User: What is the target, and where does the binder sit?

Reply: It is a Cerasibacillus terrae protein annotated as tRNA-Val4, or possibly one domain of it. The binder, an antibody Fv, is modelled against strands and loops rich in acidic and aromatic residues. All structures and binding effects here come from computation, not experiment.

User: These are the starting sequences.

Target: MKYPYSFKRGPHGFLMIELPKEIELFSDFIEQIALEERVDEFVDIIDKVIDGTHDEYEIFFNAPTVVIKPDFTTVFNEFLIDPPFEQTIETKEFRKLILIWKEKLPERSPNR

Binder: VH: QVQLTESGPGLVAPSQSLSITCTVSGFSVNSHAMHWVRQPPGKGLEWLVVIRGEDNKLYNSALKSRLSISKDNSKSQVFLKMNSLQTDDTAMYYCARGIHMTYWGQGTTLTVSS VL: DIELTQSPATLSVTPGDSVSLSCRASQSIGMRLHWYQQKSHESPRLLIKYASELESGIPSRFSGSGSGTDFTLSINSVETEDFGMYFCQQAGGFPFTFGGGTKLEIK

How do they meet?

Reply: H: and L: mark the binder's heavy and light chains, each numbered sequentially, and unprefixed residues are the target's. The heavy chain follows Asp55 through Phe60 and reaches Phe76 and Glu78. The light chain faces the stretch from Phe76 to Glu86. Each mutant is compared with the template, the best design so far.

User: L:Arg32 hydrogen-bonds to the Asn77 and Leu80 backbone and, like L:Phe94, rests against Glu78. L:Tyr50 lies on Phe76, and L:Gly92 has no lasting contact. How would a mutant carrying L:p.Arg32Asn, L:p.Tyr50Ser, L:p.Gly92Asn and L:p.Phe94Gly fare?

Reply: Likely far worse than the template, which stays. L:Asn32 bonds to the Glu78 backbone, but L:Ser50 and L:Asn92 only graze the target, and L:Gly94 makes no stable contact. H:His32 also loses its hydrogen bond to Glu56. Removing so much side-chain bulk probably costs packing, though no single mutation can be blamed.

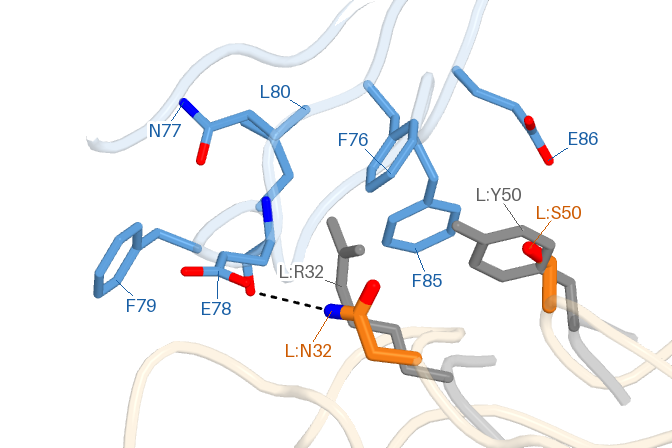
L:p.Arg32Asn and L:p.Tyr50Ser near Phe76, Glu78 and Glu86, with old side chains gray, new ones orange and target residues blue. Throughout, dashed lines are the polar contacts of just the one model drawn; the description keeps to bonds found in a majority of the models.

User: The H:Ala33 backbone hydrogen-bonds to Glu58. Is binding preserved, improved or reduced following H:p.Ala33Ile?

Reply: Greatly reduced, by prediction, so alanine stays. No reliable bound arrangement emerges, leaving no contacts to interpret. A bulky, branched side chain may fit poorly where the backbone comes so close to the target.

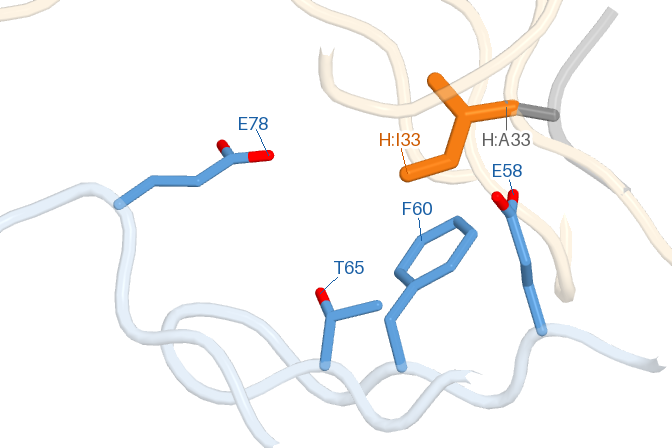
H:p.Ala33Ile with Glu58, Phe60, Thr65 and Glu78.

User: H:Ser31 leans on Tyr57 and pairs backbone to backbone with Glu58. Would H:p.Ser31Gly make the binder hold on more firmly?

Reply: Yes, it is predicted to hold more firmly, and this mutant becomes the template. Glycine gives up Tyr57 but keeps the Glu58 bond. Next door, H:His32 shifts its hydrogen bond to the backbone of Glu56 and stops packing against Glu58. Glycine's flexibility may let the loop settle more comfortably along the target strand.

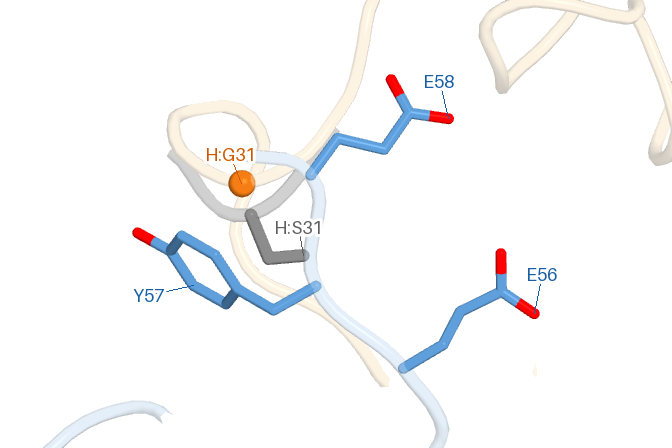
H:p.Ser31Gly beside Glu56, Tyr57 and Glu58.

User: In this template, H:Ile99 bonds through its backbone to Glu58 and touches Glu58, Thr65 and Phe76. L:Arg32 bonds to the Asn77 backbone and lies against Glu78 and Phe85, while L:Gly30 and L:Ala91 lack steady partners. How would H:p.Ile99Phe, L:p.Gly30Ser, L:p.Arg32Lys and L:p.Ala91Val fare together?

Reply: Likely better than the template, and all four are carried forward. H:Phe99 keeps the backbone bond and packs against Phe76 and Glu78. L:Ser30 bonds to the Ile81 backbone, and L:Lys32 to that of Glu78 and Leu80 while touching Phe85. L:Val91 still has no steady partner. Elsewhere, Glu86 gains a hydrogen bond from H:His100 and a salt bridge with L:Lys49. Aromatic packing and the new polar contacts could both help, but this mutant cannot separate them.

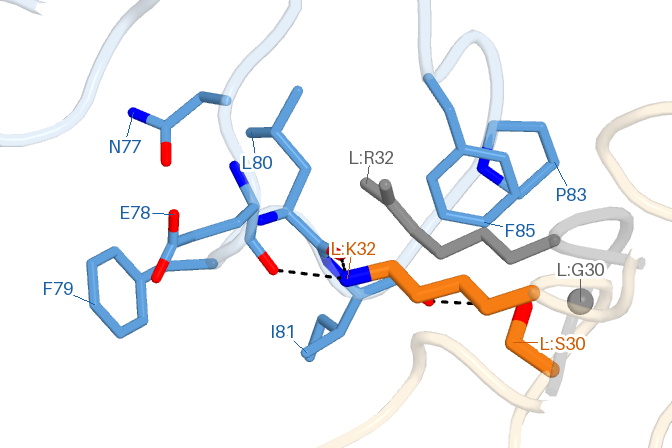
L:p.Arg32Lys and L:p.Gly30Ser near Glu78, Leu80, Ile81 and Phe85.

User: L:Phe94 now only brushes Glu78. Does L:p.Phe94Trp preserve, improve or reduce binding?

Reply: Predicted binding improves, and the mutation joins the template. L:Trp94 hydrogen-bonds to Glu78. The likely advantage is the indole NH, which offers the carboxylate a donor that phenylalanine lacks while keeping the position aromatic.

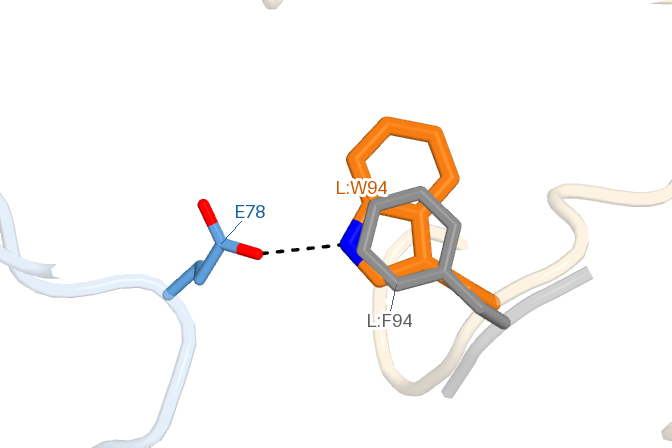
L:p.Phe94Trp beside Glu78.

User: H:Arg52 lies against Phe60 and forms a salt bridge with Glu78. With H:p.Arg52Glu, would the grip be firmer?

Reply: No, it is expected to be far weaker, and arginine stays. The mutant cannot be placed on the target with confidence. Reversing the charge presumably turns attraction to Glu78 into repulsion on an already acidic surface.

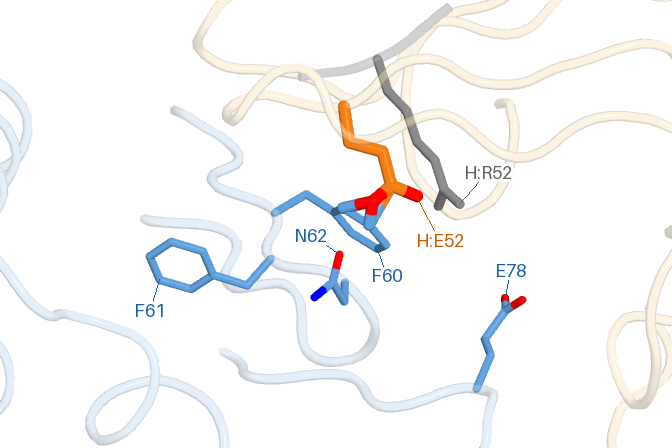
H:p.Arg52Glu with Phe60, Phe61, Asn62 and Glu78.

User: H:Gly53 just grazes Phe60. Were the binder to carry H:p.Gly53Met, how would it compare?

Reply: Likely on par with the template, so glycine is kept. Methionine reaches Ile59, and H:Glu54 gains a salt bridge with Arg38. There appears to be room here, but the added contacts bring no clear benefit, perhaps because ordering a flexible side chain has its own cost.

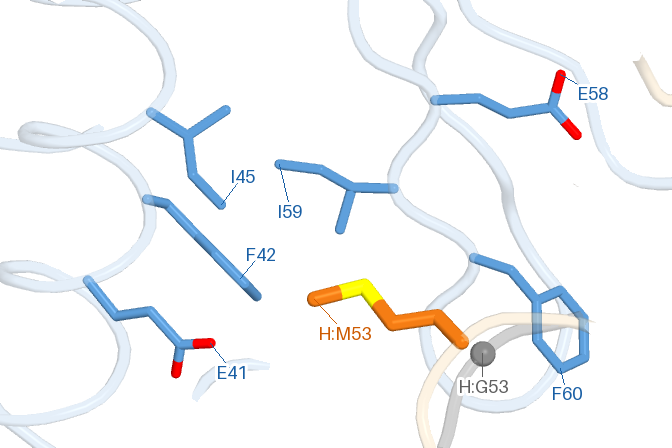
H:p.Gly53Met near Phe42, Ile45, Ile59 and Phe60.

User: H:Phe99 sits against Phe76 and Glu78, its backbone bonded to Glu58. Is binding preserved, improved or reduced by the reversion H:p.Phe99Ile?

Reply: Reduced, in the prediction, so phenylalanine remains. Isoleucine keeps the backbone bond and touches Glu58, Thr65 and Phe76, but no longer Glu78. The flat ring probably suits the surface around Phe76 and Glu78 better. Because this mutation stands alone, it suggests that H:Phe99 contributes to the earlier combined gain.

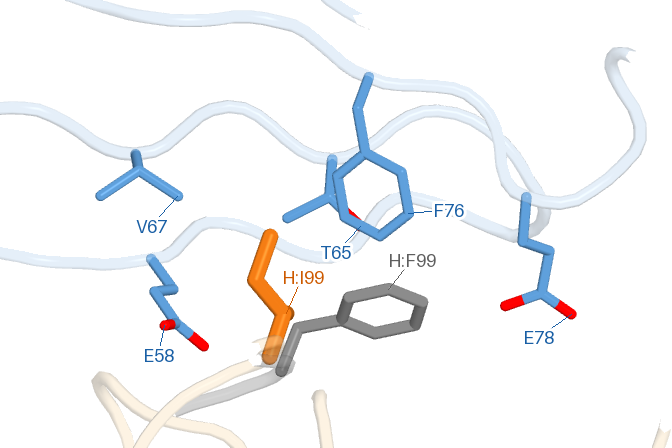
H:p.Phe99Ile among Glu58, Thr65, Phe76 and Glu78.

User: H:His32 rests on Glu56 and bonds to its backbone. Would the binder hold more firmly with H:p.His32Gly?

Reply: No, less firmly as modelled, and the template is unchanged. Glycine only skims Glu58. H:Tyr103 picks up packing and a hydrogen bond with Glu56, but H:Arg97 loses its salt bridges to Asp55 and Glu56, along with its packing on the latter. Histidine may therefore help organize that charged cluster as well as touching the target itself.

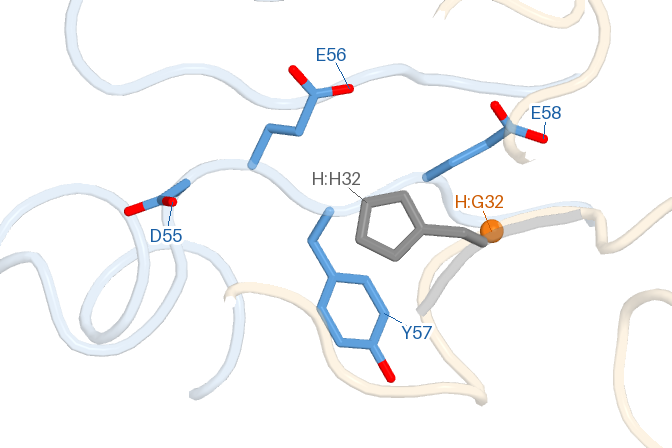
H:p.His32Gly with Asp55, Glu56, Tyr57 and Glu58.

User: L:Lys32 bonds to the Glu78 and Leu80 backbone and leans on Phe85. How would the reversion L:p.Lys32Arg fare?

Reply: Likely level with the template, which keeps lysine. Arginine makes the same contacts, adding a bond to the Asn77 backbone and packing against Glu78. Either long, positive side chain seems able to serve this loop's carbonyls, so lysine is unlikely to explain the earlier combined gain by itself.

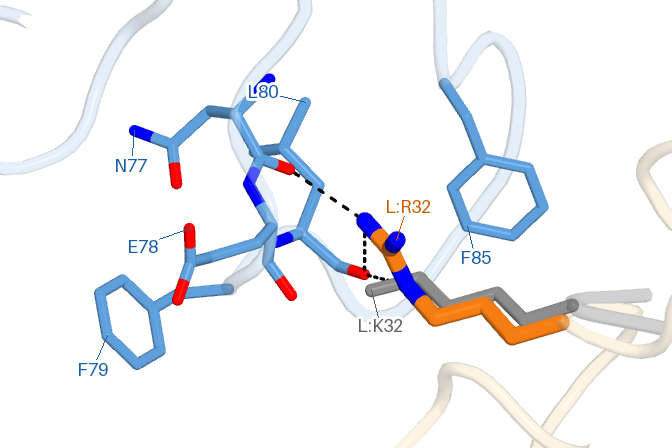
L:p.Lys32Arg near Asn77, Glu78, Leu80 and Phe85.

User: Returning to H:His32, with its packing and hydrogen bond at Glu56, is binding preserved, improved or reduced following H:p.His32Tyr?

Reply: Computed binding is sharply reduced, so histidine stays. Tyrosine keeps the bond to the Glu56 backbone and packs along Glu56, Tyr57 and Glu58, while H:Glu54 gains a salt bridge with Arg38. These contacts do not explain the loss. Taken with the glycine result, it hints that histidine's particular size and polarity matter.

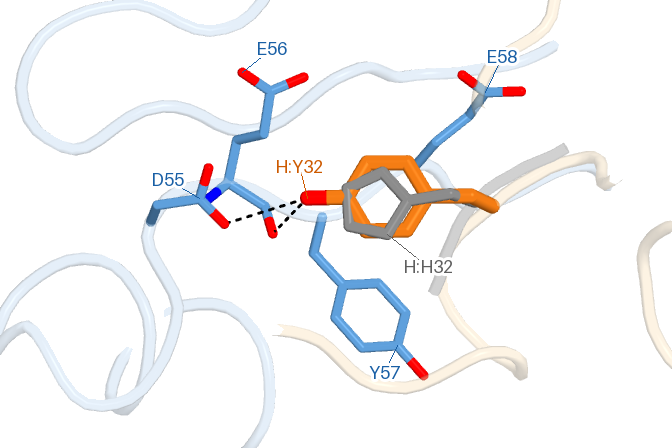
H:p.His32Tyr alongside Asp55, Glu56, Tyr57 and Glu58.

User: H:Arg97 forms salt bridges with Asp55 and Glu56 and lies against Glu56. Would H:p.Arg97Leu give a firmer hold?

Reply: No, the predicted hold is much weaker, and arginine is retained. No dependable complex is modelled. Leucine is shorter and uncharged, so it probably leaves these neighboring acids without their positive partner.

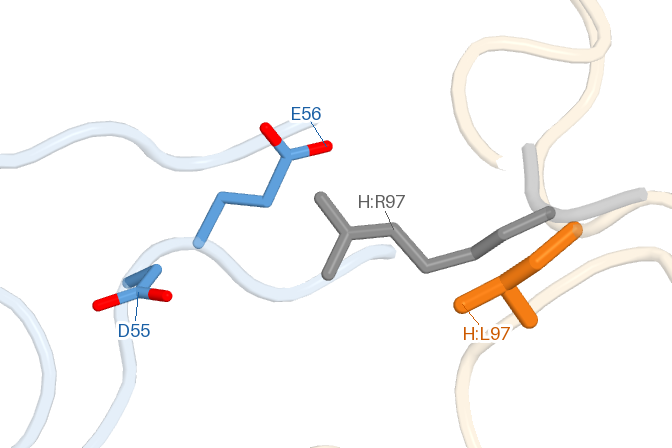
H:p.Arg97Leu beside Asp55 and Glu56.

User: H:Gly31 pairs with the Glu58 backbone, H:Arg52 bridges to Glu78, and both H:Arg52 and H:Asn56 touch Phe60. L:Ser30 bonds to the Ile81 backbone. How would a mutant with H:p.Gly31Val, H:p.Arg52Gly, H:p.Asn56Ser and L:p.Ser30Thr fare?

Reply: Likely far worse than the template, and none is kept. Its position on the target is too uncertain to assign contacts. Losing H:Arg52 is a plausible cause, and valine could restrict the loop at H:31, but the effects cannot be told apart.

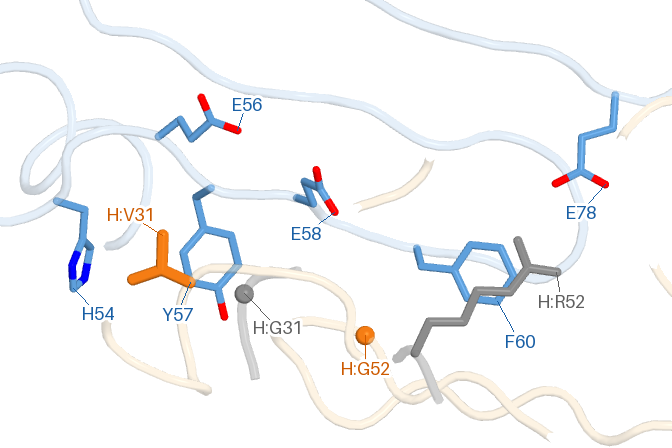
H:p.Gly31Val and H:p.Arg52Gly near Tyr57, Glu58, Phe60 and Glu78.

User: In the current template, H:Ala33 makes only faint contact with Glu58. Does H:p.Ala33Val preserve, improve or reduce binding?

Reply: It reduces predicted binding, so alanine stays. Valine packs against Glu58 and bonds to it through the backbone, so the contacts alone do not account for the drop. Since isoleucine also fares badly here, branching close to the backbone may strain the loop or crowd its neighbors.

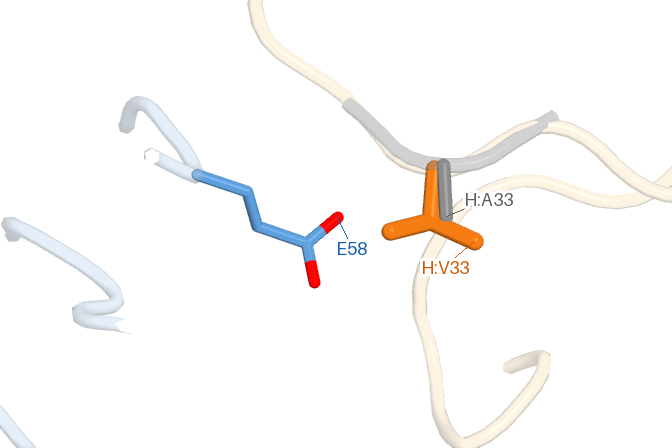
H:p.Ala33Val next to Glu58.

User: H:Arg52 still spans Phe60 and Glu78. Would the binder hold on more firmly with H:p.Arg52Phe?

Reply: No, far less firmly by prediction, and the template stands. Phenylalanine still meets Phe60, but the salt bridge is gone. H:Phe99 also loses contact with Glu78 and L:Tyr50 its bond to Glu86, although H:His100 gains packing against Phe76. As with glutamate, the result suggests that this position needs its positive charge, and that packing alone is insufficient.

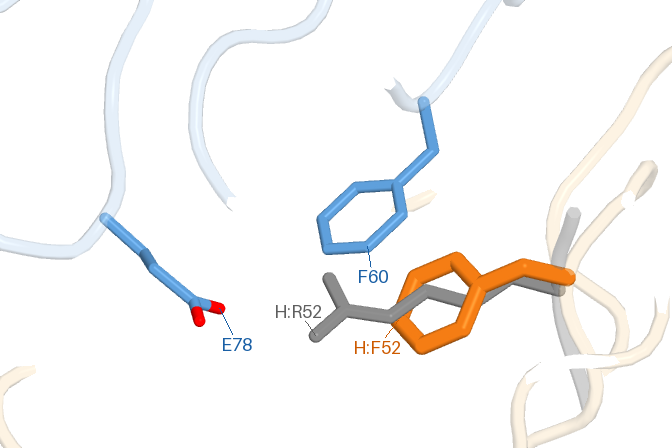
H:p.Arg52Phe with Phe60 and Glu78.

User: Which design is best overall?

Reply: The template carrying H:p.Ser31Gly, H:p.Ile99Phe, L:p.Gly30Ser, L:p.Arg32Lys, L:p.Ala91Val and L:p.Phe94Trp. It is predicted to bind far better than the starting design, with a confidently modelled interface.

Its sequence: VH: QVQLTESGPGLVAPSQSLSITCTVSGFSVNGHAMHWVRQPPGKGLEWLVVIRGEDNKLYNSALKSRLSISKDNSKSQVFLKMNSLQTDDTAMYYCARGFHMTYWGQGTTLTVSS VL: DIELTQSPATLSVTPGDSVSLSCRASQSISMKLHWYQQKSHESPRLLIKYASELESGIPSRFSGSGSGTDFTLSINSVETEDFGMYFCQQVGGWPFTFGGGTKLEIK

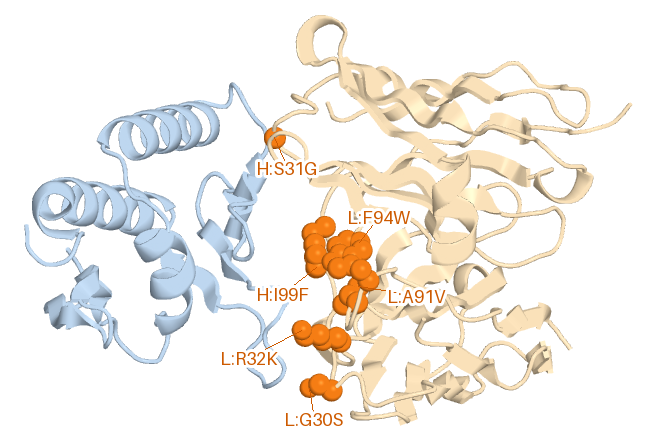
The whole final complex, with the target pale blue, the binder pale orange and side chains that differ from the start as orange spheres.

User: What does this target want from a binder?

Reply: The predictions favor positive charges and hydrogen-bond donors facing its acids: H:Arg97 at Asp55 and Glu56, and H:Arg52 and L:Trp94 at Glu78. They favor an aromatic ring at H:99 against Phe76 and Glu78, and glycine, histidine and alanine at H:31 to H:33, close along Glu56 to Glu58. Lysine or arginine serves at L:32 against the loop backbone. L:Ser30 at Ile81, and H:His100, L:Lys49 and L:Tyr50 around Glu86, add modelled contacts whose separate worth is untested.

The predictions disfavor giving up the arginine at H:52 or H:97, putting glycine or tyrosine at H:32, branching at H:33, and shrinking the large light-chain contact residues all at once. Extra contacts do not by themselves improve predicted binding; the favored side chains match the target's charge and fit the space available.